The binding site on bacterial 7,8-dihydroneopterin aldolase posed a problem of mixed chemistry. Histidines, which can both pack and form hydrogen bonds, lay among aliphatic side chains, prolines and acidic residues, on a surface built from loops, strands and a short helical stretch. A 69-residue minibinder had to meet this mixture with its second and third helices. All structures and binding effects described here were computed, and none was measured.

Target sequence: MPQARPVLTARTPCNYHSAVSGDCISLKGMKFHTCVGLLPHEAHVPQPLELDLTVWLSLRQVGETDSPRELLDYRRLYAIVADTVGDSHHRLLEALCEKIASRTLETGQVDRVRVAARKPHAPIDGPIDYVEVVLERTRKDA

Starting binder sequence: SNEEALERPARIIREEVGRSREPEKTFHQLMGRFELELKDRVSEEDIERMFLALVEVFKEVLEEIRRRQ

Here is the predicted structure of the unmutated complex.
Amino acid sequence: MPQARPVLTARTPCNYHSAVSGDCISLKGMKFHTCVGLLPHEAHVPQPLELDLTVWLSLRQVGETDSPRELLDYRRLYAIVADTVGDSHHRLLEALCEKIASRTLETGQVDRVRVAARKPHAPIDGPIDYVEVVLERTRKDA
Amino acid sequence: SNEEALERPARIIREEVGRSREPEKTFHQLMGRFELELKDRVSEEDIERMFLALVEVFKEVLEEIRRRQ
Repeated sequence: MPQARPVLTARTPCNYHSAVSGDCISLKGMKFHTCVGLLPHEAHVPQPLELDLTVWLSLRQVGETDSPRELLDYRRLYAIVADTVGDSHHRLLEALCEKIASRTLETGQVDRVRVAARKPHAPIDGPIDYVEVVLERTRKDA
Repeated sequence: SNEEALERPARIIREEVGRSREPEKTFHQLMGRFELELKDRVSEEDIERMFLALVEVFKEVLEEIRRRQ
């Protein structure tokens, strides 16, 4: 009876909607130097772009067996990010993140994906470390 | 004129990027400021031409920095 009525507080994290388990693989701090952004010079002058990719999937079987047979290869995840960054000059970080998320879900190997993109050289004349865009997608969104 | 409008931004780029420990970051920050100053007063087409010219100024400054090293 109590297990049938989960209670969500008003402060439930916005990116924690569909799963109780938190098993995930993260690639953090992936660094690129590329043309990205809306301003005219950004199409011609590369700038630092930093990305994080987190994917949610069960790791129980791999963890229990120490067997690489069903392991999601981290290098495949990196290749998706790097290839997407290199495909074209992206104007919006949102569009870049969306494409990365979509391609990652298209592998059919993950339940949920979170993409963060950071511009340390954002065109803001003031003391700021970076501008960051974060989005999260689940297989149900497809 | 577009040439007159370039004189101040070009000078600022040469001075501030040329003395910066992070010349690329400084350039992008300055270009953001210039766009905000111009966007409601100058056409998008003219801003584009100006900014492409300022990219060439930036390249010149970077070459000067590299030569000093």

Each variant was made from, and compared with, the current lead, which was initially the starting binder.

## Variant 1: E24Q+L52G

The modelled interaction became weaker with E24Q+L52G. In helix 2, binder Glu24 had hydrogen-bonded to target His33 and packed against His121, whereas Gln24 only grazed His121. In helix 3, glycine gave up the contact of Leu52 with target His44. Packing by binder Phe27, His28 and Val55 also thinned, and either change could have been responsible.

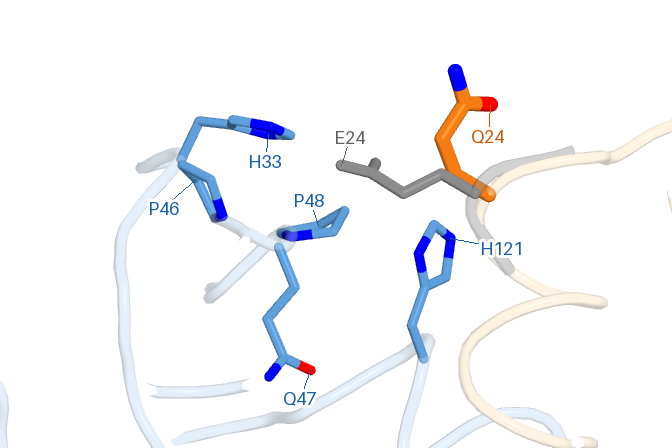
E24Q near target His33 and His121, with the old side chain in gray, the new one in orange and target residues in blue. Only one of the repeated predictions is pictured each time, with dashes for its possible hydrogen bonds; the discussion ignores those that don't recur across predictions.

## Variant 2: H28T

H28T was predicted to be damaging. Binder His28, in helix 2, had hydrogen-bonded to target His41 and packed against Val45, Gln47 and His121. Threonine touched only target His121 and Pro123, probably because its short side chain could not carry a polar group as far as His41.

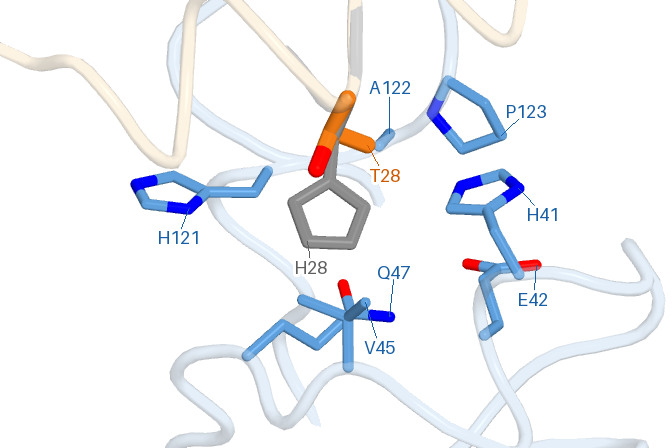
H28T with target His41, Val45, Gln47, His121 and Pro123.

## Variant 3: F27M+R33K

With F27M+R33K, both in helix 2, the modelled interaction became much weaker. Binder Phe27 had rested against target His41 and Val45, but methionine found no stable partner. Lys33 remained beside target Asp125 without the salt bridge that Arg33 had made. New hydrogen bonds from binder His28 to the target backbone did not compensate, and the two changes could not be weighed separately.

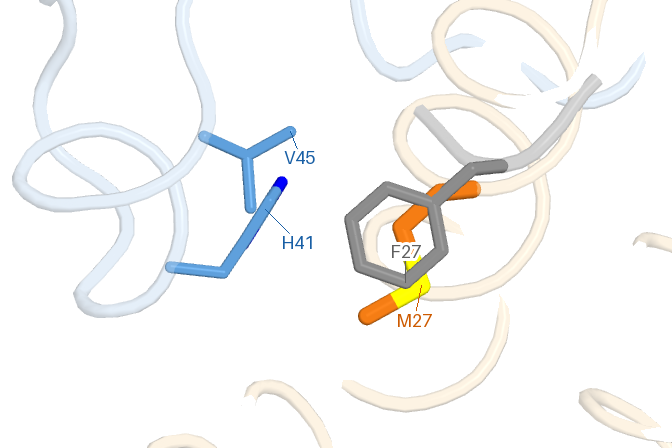
F27M with target His41 and Val45.

## Variant 4: F51M+F58Y

F51M+F58Y was predicted to be advantageous, and this helix 3 pair was carried forward in the new lead. Binder Phe51 had touched only target Pro40, while the more flexible methionine reached Leu39, Pro40 and His41. Tyr58 packed against target Val45, as phenylalanine had. Binder Glu24 also gained a hydrogen bond to target His121, and binder His28 one to the Pro46 backbone. This comparison alone could not assign the gain to either change.

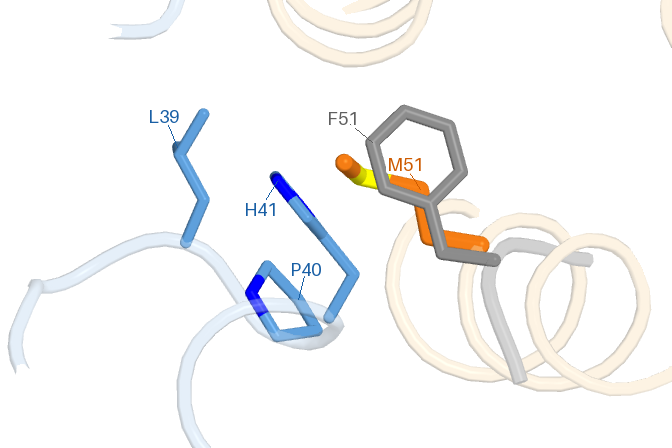
F51M with target Leu39, Pro40 and His41.

## Variant 5: G32D+M51A

A much weaker modelled interaction followed G32D+M51A. Binder Gly32, in helix 2, had only brushed target Leu39 and Pro123. Aspartate packed against both but brought its negative charge close to target Glu42. Ala51 kept only the Pro40 contact, and binder Glu24 and Gln29 lost contacts with the target loop. Charge repulsion and reduced packing were both plausible causes.

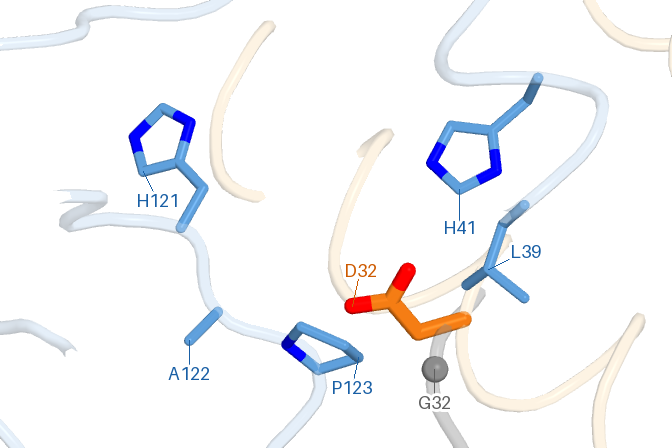
G32D with target Leu39, His41 and Pro123.

## Variant 6: E24M+M51Q

E24M+M51Q was predicted to be severely damaging. Binder Met24 still packed against target His33 and His121 but could not reproduce the glutamate's hydrogen bonds. Gln51 lost target Leu39 while forming hydrogen bonds to the side chain and backbone of His41. Those bonds may not have repaid the cost of removing an amide from water, although the change at position 24 could equally have caused the decline.

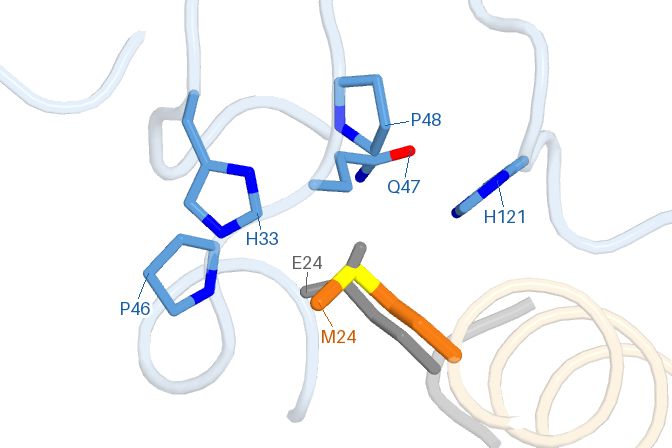
E24M with target His33 and His121.

## Variant 7: M51R

M51R alone made the modelled interaction far weaker. Binder Met51 had lain against target Leu39, Pro40 and His41, but with arginine the complex could not be modelled reliably, so no new contacts could be read. A long, charged side chain was presumably ill suited to this largely nonpolar patch.

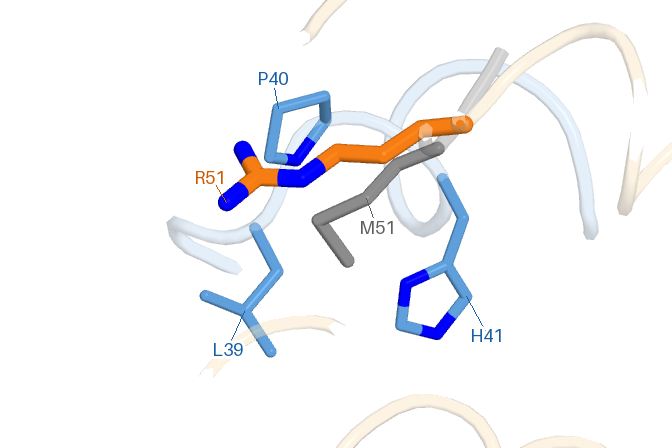
M51R with target Leu39, Pro40 and His41.

## Variant 8: M31H+M51L

The prediction for M31H+M51L was also severely damaging. In the current lead, binder Met31 of helix 2 and Met51 of helix 3 both touched target His41. Replacing these flexible chains with a polar ring and a branched side chain left the binder's placement uncertain, and neither change could be singled out.

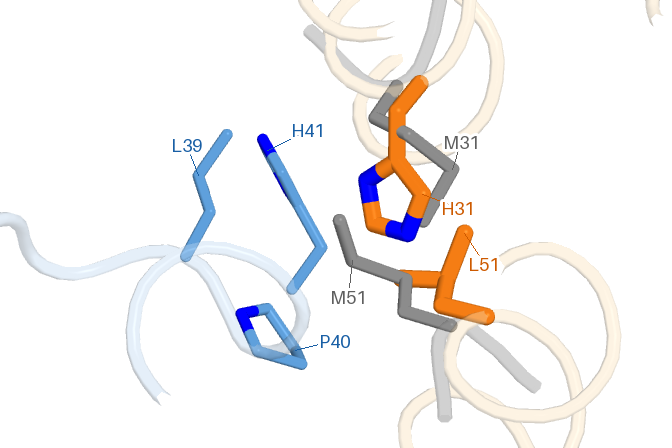
M31H+M51L with target Leu39, Pro40 and His41.

## Variant 9: E24K+Y58R

E24K+Y58R greatly weakened the modelled interaction. Reversing the charge at binder position 24 removed the hydrogen bonds to target His33 and His121, leaving only a glancing contact with the latter. Arg58 still touched target Val45, but set a charged group near a nonpolar side chain in place of an aromatic ring. Binder Met51 also lost target His41. Either change, or both, may have mattered.

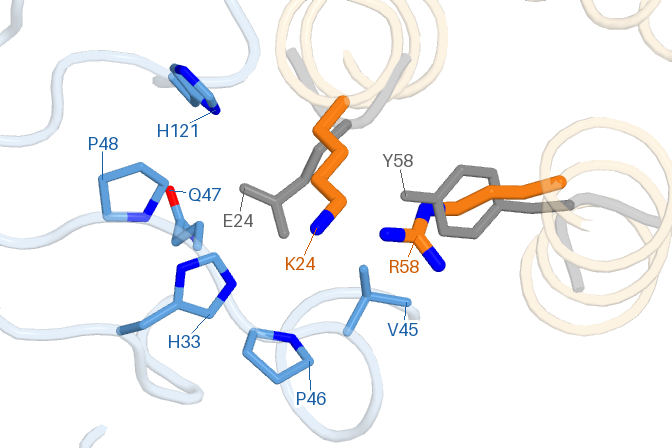
E24K+Y58R with target His33, Val45 and His121.

## Variant 10: E48D+L52F

In helix 3, E48D+L52F was predicted to be damaging. Binder Asp48 kept the glutamate's contact with target Pro40, and Phe52 touched Pro40 as well as His44. However, the hydrogen bond between binder His28 and target His41 disappeared, suggesting that the pair had shifted the fit elsewhere.

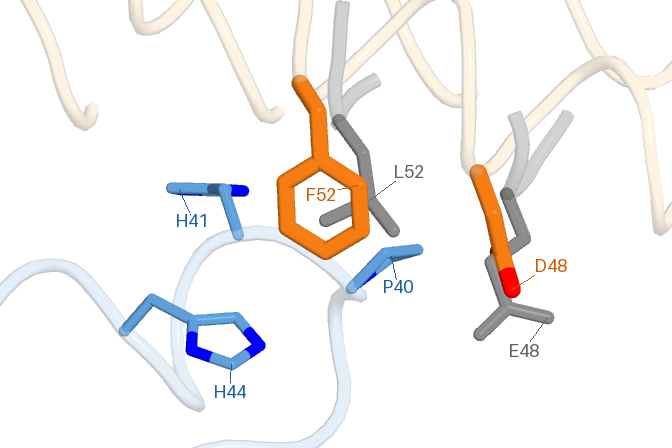
E48D+L52F with target Pro40, His41 and His44.

## Variant 11: L52M

L52M was predicted to be tolerated, with essentially no change, and the current lead kept its leucine. Binder Met52 packed against target His44 just as Leu52 had. Two nonpolar side chains of similar size apparently served equally well against this ring.

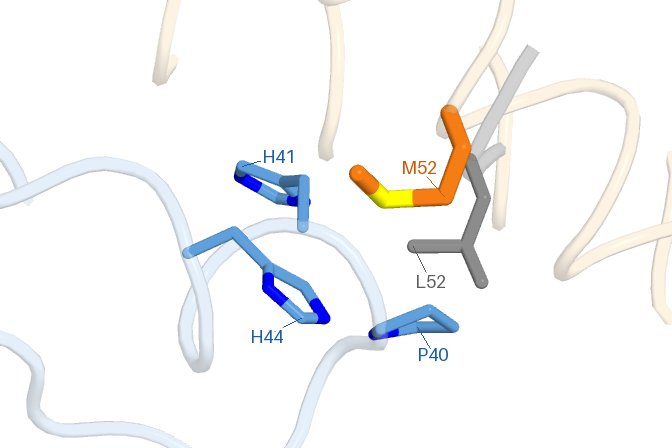
L52M with target Pro40, His41 and His44.

## Variant 12: G32T+Y58F

The modelled interaction was much weaker with G32T+Y58F. Binder Thr32 packed against target Pro123, which glycine had scarcely reached, and the restored Phe58 still touched Val45. Binder Glu24 lost its packing on target His33 and all contact with His121. Added bulk at position 32 may have displaced helix 2, but the loss of the tyrosine hydroxyl could also have contributed.

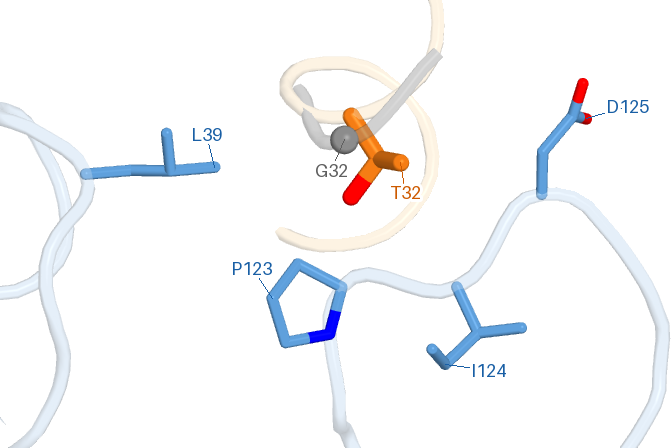
G32T with target Leu39 and Pro123.

## Variant 13: M51F

Reversion by M51F left the modelled interaction about the same, and methionine was retained. Binder Phe51 again touched only target Pro40, so the additional Leu39 and His41 contacts of methionine seemed to contribute little. This variant differed from the start only by F58Y, which pointed to tyrosine as the main source of the gain in variant 4. Its unchanged contact with target Val45 did not explain why.

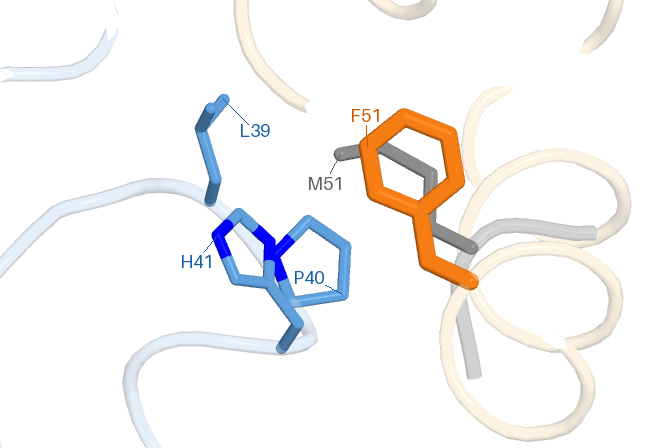
M51F with target Leu39, Pro40 and His41.

## Variant 14: K25E

K25E, in helix 2, was predicted to be damaging. Lysine and glutamate at binder position 25 both packed against target His121, so the contacts offered no explanation. An electrostatic cost of reversing the charge was one possibility.

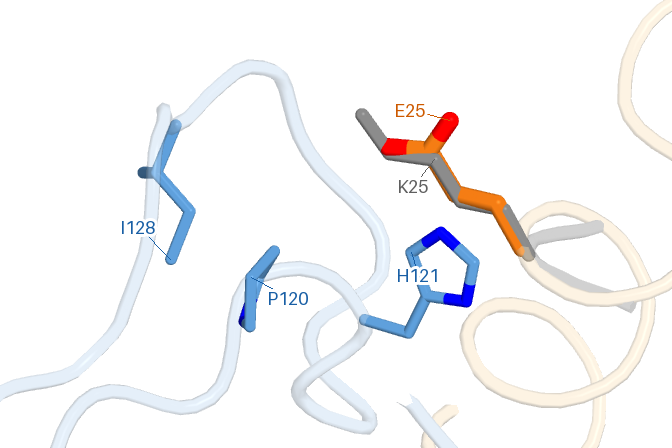
K25E with target Pro120, His121 and Ile128.

## Variant 15: F27E

F27E caused a large predicted weakening of the interaction. Glutamate at binder position 27 kept a contact with target Val45 but lost His41, and additional contacts by binder His28 did not make up for it. Together with variant 3, this suggested that a broad aromatic ring suited the two target residues better than a flexible or charged chain.

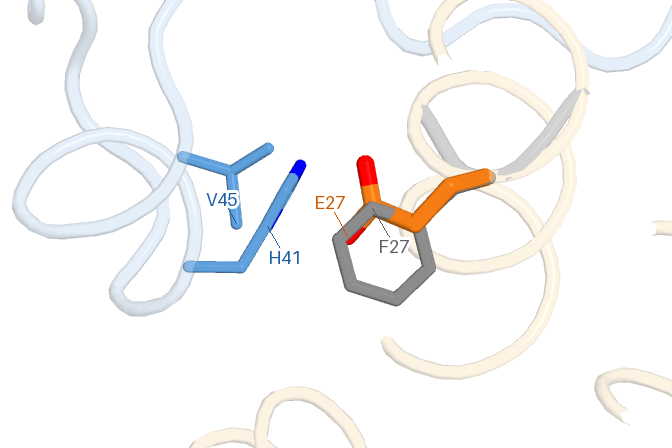
F27E with target His41 and Val45.

## Variant 16: M31L

The modelled interaction weakened with M31L. Binder Leu31 still packed against target His41, and binder His28 gained packing there, so no lost contact accounted for the result. The unbranched methionine may simply have conformed better to the histidine ring.

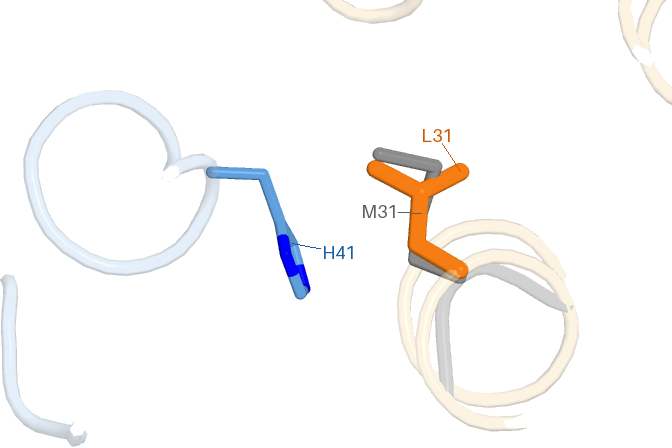
M31L with target His41.

## Variant 17: H28Q

H28Q strengthened the modelled interaction and became part of the current lead. Binder Gln28 preserved the hydrogen bond to target His41 and the packing against His121, while giving up Val45, Gln47 and the Pro46 backbone. Binder Glu24 also lost its His121 contacts and its packing on His33, so the gain did not come from a more extensive interface. Unlike threonine, glutamine had the length to reach His41, and it may have done so with better geometry than histidine.

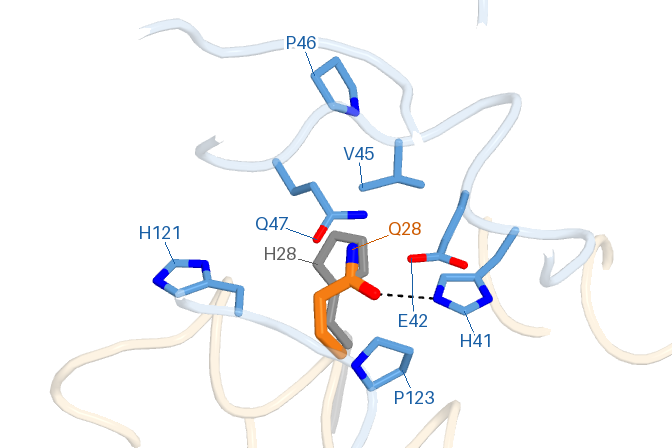
H28Q with target His41, Val45, Gln47 and His121.

## Variant 18: V55L

V55L was predicted to be damaging. Binder Val55, in helix 3, had packed against target His41 and Val45, whereas leucine touched His44 and Val45. Binder Met51 also moved from target His41 toward Leu39. The larger side chain seemed to have pushed this part of the helix away from His41.

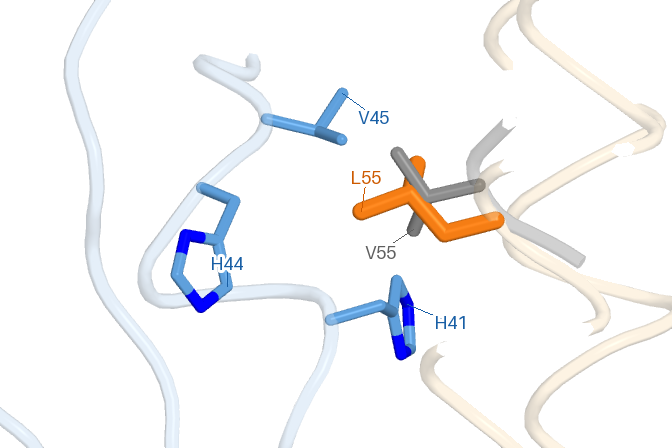
V55L with target His41, His44 and Val45.

## Variant 19: L52D

With L52D, the modelled interaction became far weaker. Binder Asp52 hardly reached target His44, while binder Phe27 lost target Val45 and binder Val55 lost His41. A short, charged side chain probably could not supply the nonpolar cover that leucine or methionine had provided.

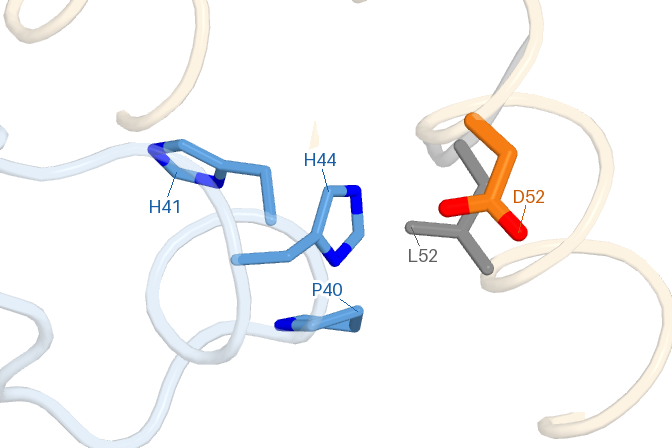
L52D with target Pro40, His41 and His44.

## The final design and the preferences of the site

The best design overall was variant 17, which carried H28Q+F51M+F58Y. Its predicted interaction was much stronger than that of the start, and its interface was modelled with confidence.

Final binder sequence: SNEEALERPARIIREEVGRSREPEKTFQQLMGRFELELKDRVSEEDIERMMLALVEVYKEVLEEIRRRQ

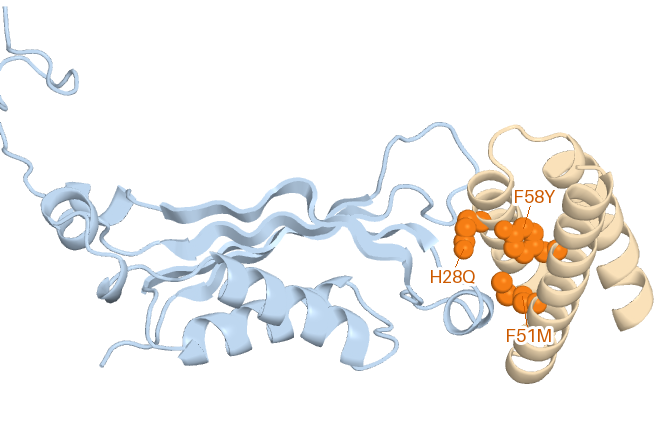
The whole final complex, with the target in pale blue, the binder in pale orange and the side chains that differ from the start as orange spheres.

The predictions favored close nonpolar packing around target Pro40, His41, His44 and Val45. On the binder, this meant aromatic Phe27, flexible Met31, compact Val55, methionine or phenylalanine at position 51, and leucine or methionine at 52. Tyrosine was preferred at 58, although it made no steady target contact in the final model.

Among polar residues, the predictions favored Gln28, long enough to hydrogen-bond to target His41, and lysine over glutamate at 25, beside target His121. The final design also retained the hydrogen bond from binder Glu24 to target His33, the salt bridge from binder Arg33 to target Asp125, and the small Gly32. These three were changed only alongside other residues, so their individual importance remained uncertain.

The clearest changes to avoid, according to the predictions, were charged side chains at binder positions 27, 51 and 52, a short residue at 28, and leucine at 31 or 55. Additional contacts alone were a poor guide to a stronger modelled interaction.